Side-chain swaps in a minibinder for uracil-DNA glycosylase

The target is uracil-DNA glycosylase from Gammaproteobacteria.

Target sequence: MGFDNFSSPRSLRSLEAIEAKRSLLFAPHIEQLTKYVEGLKIKYPGWEFPYFDPHDGGQLADILFLLEKPGPKTSPERGGSGFISRDNNDATAEALFNFMNVAGIPRQRTVLWNTIPGWNGTIKMTLLENKNGLSELAKLLALLCGVAGRLAV

Starting binder: MSDRIDDIYELNYNSNDDDDDRRERYEELADELEEILEEHRRRSDRDDREDREERREEREEEAERQLRRYAKAAKEGGGLQIFVLPLR

Here is the predicted structure of the unmutated complex.
Amino acid sequence: MGFDNFSSPRSLRSLEAIEAKRSLLFAPHIEQLTKYVEGLKIKYPGWEFPYFDPHDGGQLADILFLLEKPGPKTSPERGGSGFISRDNNDATAEALFNFMNVAGIPRQRTVLWNTIPGWNGTIKMTLLENKNGLSELAKLLALLCGVAGRLAV
Amino acid sequence: MSDRIDDIYELNYNSNDDDDDRRERYEELADELEEILEEHRRRSDRDDREDREERREEREEEAERQLRRYAKAAKEGGGLQIFVLPLR
């Protein structure tokens, strides 16, 4: 069975595909990133935080792509997948899926995230949200840089 | 660091340095990201529905060009490379 369940864009319109990603949330390469997100949920209870995509490289990645802020399609309450993923059923994710495919960038080298990690019902941002997002990003970068340095051995 | 507002940004983080140098690079990156986010906030405040669609197409073209550059520049065994995409 050739498992390229994510060989075309918008795969996360399927509940089966969403569940496949959920089953991997605590795999070794993604576990610490999932725990980081769980910490955000505790610290900022009025916000929704999607998870990192376990089908990307996680902590083994040496390339981080940062977008600005999660859109509503990442929210399970709004019918979204709950993941920051090029596999999401929206135009931005589809464009990213296609661009990375054409560029030949291996998924396992990459991690996708946002500078503002959560969603609060709007695409507009405040100065306080920017400051909090940058503080939390610094913690993420420390986590990713430790793994990248380990891999360089 | 000079081409932040109208260009695709390429920010490279090198993890070969010791802990103090690595922390300093994080702070520099955070300052750069703060400036980028503030500019995006100003643009978002001014966008309307149709204007946003046109800007999205331009941003997608820029992201595609930047991803092609990243694919050519990507190196194994280095530090974490960080690429800011003009996508939402």

All structures and effects on binding described here are computed, not measured.

1. The first round makes Leu85Gly in the strand of the starting binder, which has no reliable pose. With this swap, the predicted hold on the target loosens. The variant also lacks a reliable pose, though glycine's flexibility may suit a strand poorly.

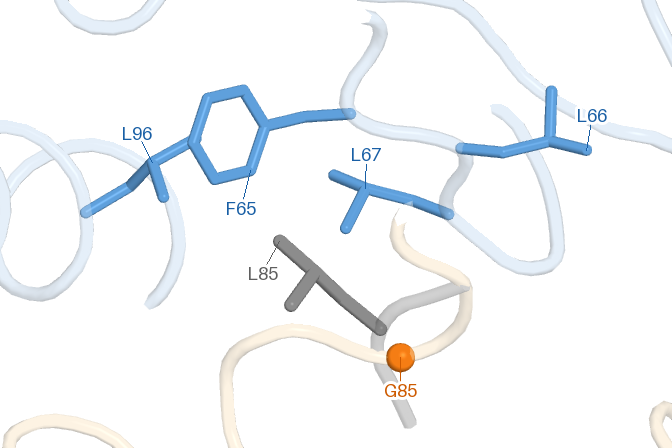
Leu85Gly near target Phe65, Leu66, Leu67 and Leu96, with the old side chain gray, the new one orange and target residues blue. Throughout, dashed lines are the polar contacts of just the one model drawn; only those that persist from model to model count as bonds in the text.

2. Asp3Ile (N-terminal loop), Leu37Gln (first helix) and Arg68Lys (second helix) enter the same unplaced binder. With them, it is predicted to hold the target more firmly, and this becomes the parent sequence. A pose emerges: Ile3 grazes target Thr92, Lys68 rests on target Ala103, and Gln37 has no lasting contact. No single swap can be credited.

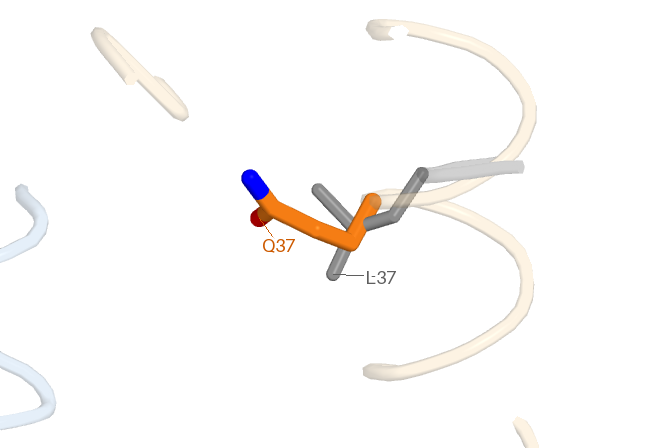
Leu37Gln, with no target residue near enough to draw.

3. Ile5Met and Lys75Arg replace a loop residue lying on target Phe99 and a second-helix residue lying on target Arg109. Their predicted effect on binding is detrimental, and the parent sequence stays. The pose becomes uncertain, possibly because methionine is more flexible or because the bulkier cation sits badly beside Arg109.

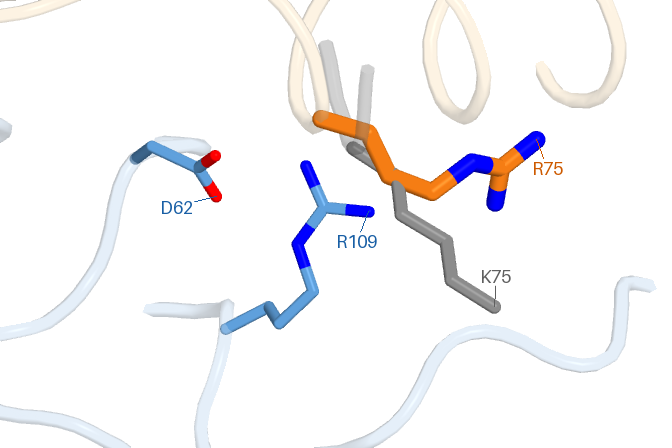
Lys75Arg with target Asp62 and Arg109.

4. Tyr13Phe, Tyr26Arg and Ala63Ile change a loop residue on target Leu141, a first-helix residue on target Ala138 and a second-helix residue brushing target Phe99. With these in place, predicted binding is weaker than for the parent sequence, which is kept. No dependable pose remains. A charge facing nonpolar Ala138 is one plausible cause among the three swaps.

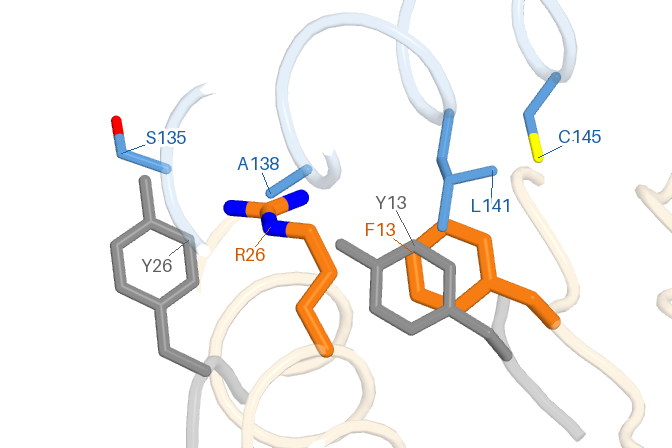
Tyr26Arg and Tyr13Phe with target Ser135, Ala138, Leu141 and Cys145.

5. Tyr26Ile alone replaces the ring that lies on target Ala138. When it enters the binder, predicted affinity rises, and the swap is carried forward. Ile26 contacts target Leu134 and Ser135, while binder Ile3 and Ile5 settle on target Ala91, Thr92 and Ala95. A compact nonpolar side chain probably seats better against this target helix.

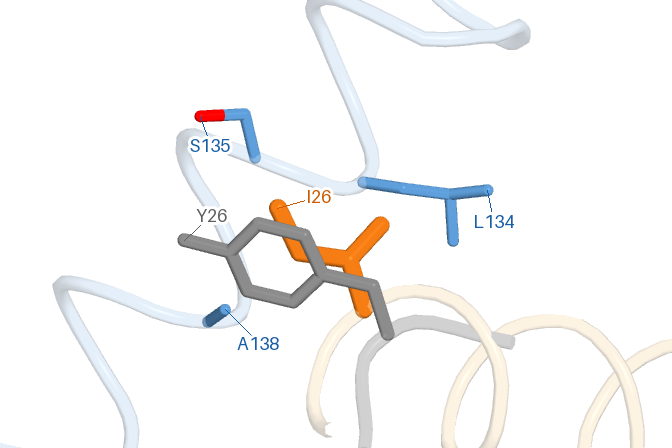
Tyr26Ile with target Leu134, Ser135 and Ala138.

6. Tyr70Leu alters a second-helix residue with no stable target contact. The modelled hold loosens, and the swap is dropped. Leu70 reaches target Phe65, Phe99 and Ile105, but the binder shifts, and its Ile3 and Ile5 leave target Ala91, Thr92 and Ala95. The new packing apparently does not repay that loss.

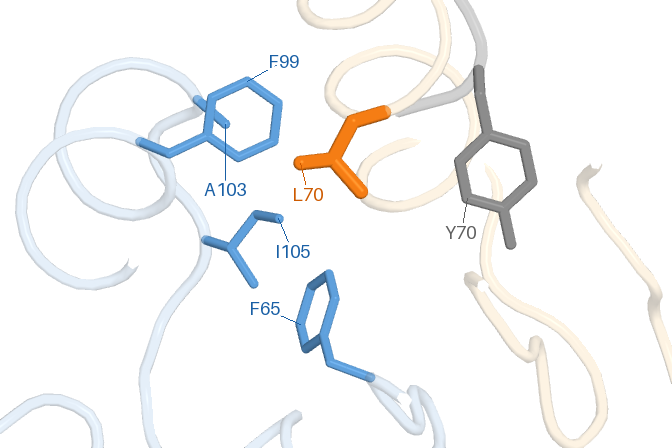
Tyr70Leu with target Phe65, Phe99, Ala103 and Ile105.

7. Leu87Met changes a C-terminal loop residue resting on target Leu67. The binder is predicted to grip less firmly, so leucine stays. Met87 adds target Thr92 and Leu96, yet binder Ile3 moves to target Phe99, and the N-terminal contacts gained in round 5 disappear. The binder's two ends may compete for one patch.

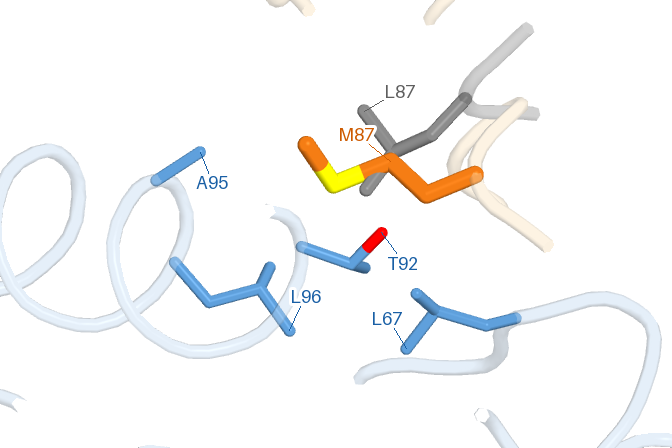
Leu87Met with target Leu67, Thr92, Ala95 and Leu96.

8. Leu80Ile affects the loop residue just before the strand, which nestles against target Asp62, Ile63, Leu144 and Cys145. The computed effect is strongly detrimental, and the parent sequence stands. The binder no longer has a reliable pose. Since the two side chains are isomers, the site seems to select for shape, disfavoring a branch next to the backbone.

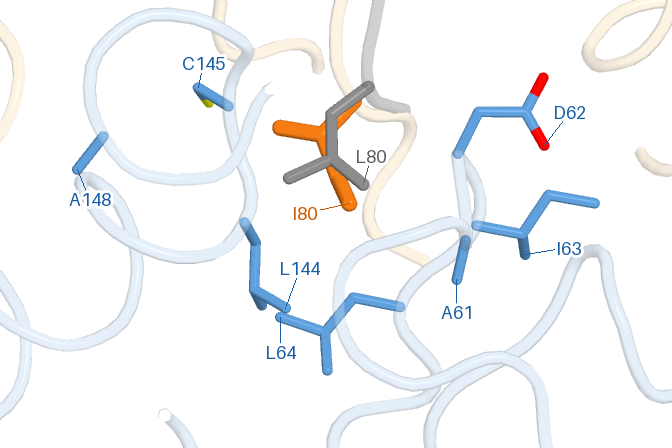
Leu80Ile with target Asp62, Ile63, Leu144 and Cys145.

9. Glu34Phe replaces a first-helix residue that makes no consistent target contact. With it in place, predicted binding is stronger, and Phe34 joins the parent sequence. The ring covers target Thr115, Gly133, Leu134 and Leu137, probably burying nonpolar surface that glutamate leaves unused. Binder Leu11 gains target Cys145, Ile3 trades target Ala91 and Thr92 for Leu96 and Phe99, and Ile5 loses target Ala95.

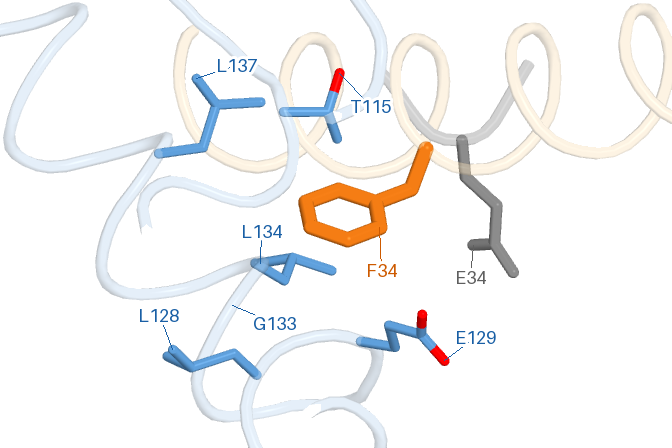
Glu34Phe with target Thr115, Gly133, Leu134 and Leu137.

10. Ser2Thr modifies an N-terminal residue with no persistent target contact. Predicted affinity falls sharply, and serine is retained. Thr2 finds no steady partner either. Elsewhere, some contacts form, such as binder Glu64 with target Phe99, and others break, such as binder Ala30 with target Leu137. These do not explain so large a drop.

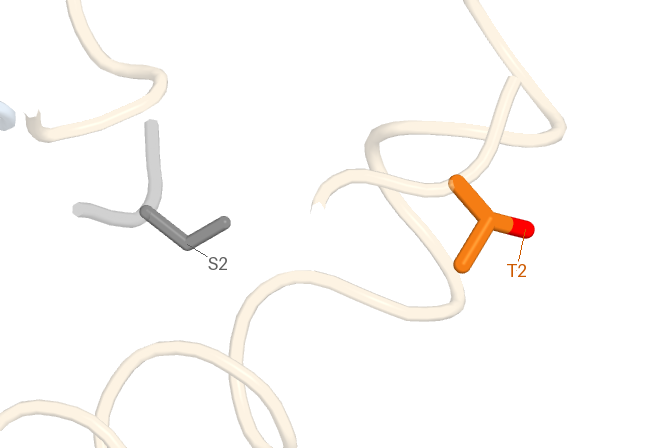
Ser2Thr, with no target residue within drawing range.

11. Ala71Leu and Ile82Val change a second-helix residue with a backbone hydrogen bond to target Arg109 and a strand residue on target Leu64. The predicted hold loosens greatly, and neither swap is kept. Leu71 meets target Ile63 and Ile105 without that hydrogen bond, and Val82 touches target Leu64 and Leu66. The binder shifts, pulling its Ile26 off target Leu141 and Ala142. Leucine's bulk may displace the helix, though valine could also contribute.

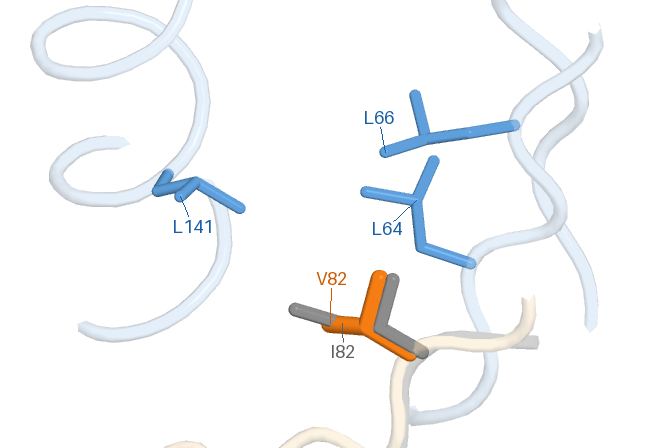
Ile82Val with target Leu64, Leu66 and Leu141.

12. Phe34Arg, Glu60Ala and Leu87His replace the ring on the target's Leu134 patch, a second-helix residue skimming target Phe99, and the leucine now against target Leu67, Thr92 and Leu96. The binder is modelled to hold less firmly, leaving the parent sequence unchanged. Arg34 hydrogen-bonds to the backbone of target Leu128, and His87 to that of target Lys69, while Ala60 has no regular contact. These polar bonds may be poor substitutes for nonpolar packing, but no swap is isolated.

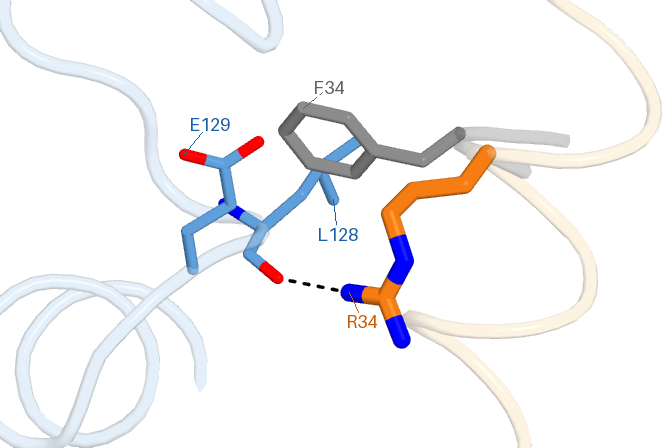
Phe34Arg with target Leu128 and Glu129.

13. Leu87Met is tried with Phe34 present, where the leucine contacts target Leu67, Thr92 and Leu96. The predicted effect is detrimental, and the swap is discarded. Met87 only grazes target Glu68. Methionine fares worse whether it gains contacts, as in round 7, or loses them, suggesting that this position prefers leucine's less flexible, branched shape.

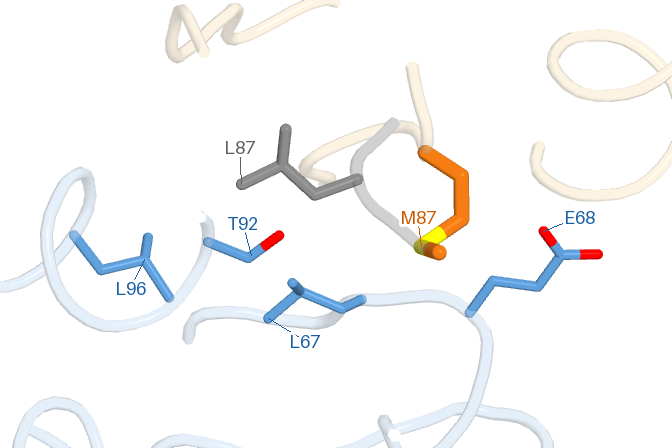
Leu87Met with target Leu67, Glu68, Thr92 and Leu96.

14. Glu60Gln and Phe83Leu alter the residue skimming target Phe99 and a strand residue that lies on target Ile63 and Phe65, with backbone hydrogen bonds to target Leu64 and Leu66. With both in place, predicted binding is stronger, and both enter the parent sequence. Gln60 has no steady contact, while Leu83 keeps the ring's partners and backbone bonds. The pose shifts, returning binder Ile3 and Ile5 to target Ala91, Thr92 and Ala95. The smaller side chain or the lost charge may permit this reseating.

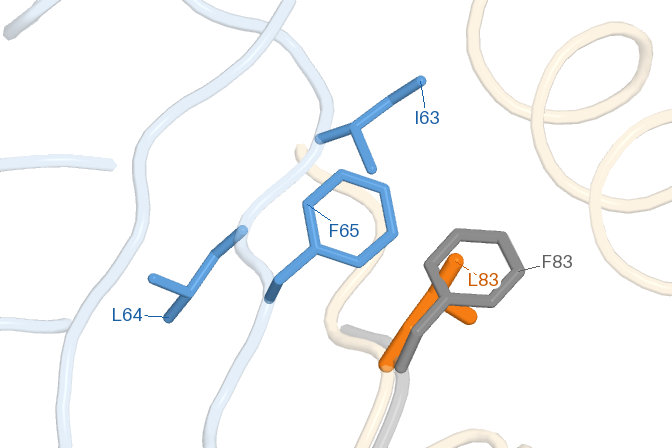
Phe83Leu with target Ile63, Leu64 and Phe65.

15. Ser2Thr and Leu83Ala change the unengaged serine and the leucine on target Ile63 and Phe65. Computed affinity falls steeply, and neither is adopted. Thr2 remains free, and Ala83 keeps the backbone bonds and target Phe65 but loses Ile63. The binder shifts, gaining a salt bridge from its Arg41 to target Glu68 but losing the restored N-terminal contacts. Alanine may be too small, although Ser2Thr alone causes a large predicted drop in round 10.

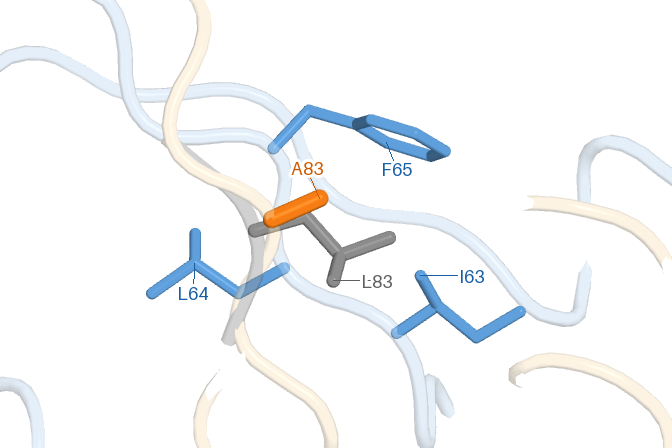
Leu83Ala with target Ile63, Leu64 and Phe65.

The best design comes from round 14 and carries Asp3Ile, Tyr26Ile, Glu34Phe, Leu37Gln, Glu60Gln, Arg68Lys and Phe83Leu. It is predicted to bind far better than the starting binder, with a confidently modelled interface.

Final binder: MSIRIDDIYELNYNSNDDDDDRRERIEELADELFEIQEEHRRRSDRDDREDREERREERQEEAERQLKRYAKAAKEGGGLQILVLPLR

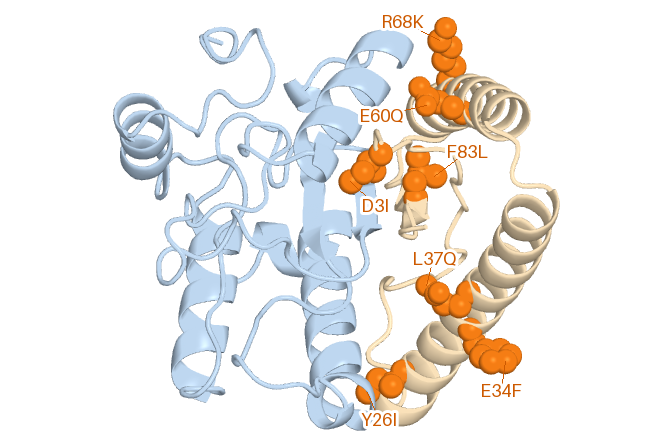
The final complex, with the target pale blue, the binder pale orange and side chains that differ from the start as orange spheres.

The predictions favor a binder that pairs a strand with the target's and surrounds it with nonpolar packing. Binder Gln81, Leu83 and Leu85 supply backbone hydrogen bonds to target Asp62, Leu64 and Leu66, while the side chains of Leu80, Ile82, Leu83 and Leu85 cover that strand and its surroundings. On one flank, binder Ile3, Ile5, Leu67 and a small Ala71 meet the target surface from Ala91 to Arg109. On the other, binder Tyr13, Ile26 and Leu29 meet the target helix from Leu134 to Leu141.

The clearest modelled preferences are leucine at binder positions 80 and 87, isoleucine over tyrosine at 26, and serine over threonine at 2, the last unexplained. Phenylalanine is favored over glutamate at 34, although it is not among the final pose's contacts. The predictions argue against glycine at 85 and, less certainly, against arginine at 26 or 34, bulk at 71 and alanine at 83. They also tend to disfavor swaps that add local contacts while unseating the binder elsewhere.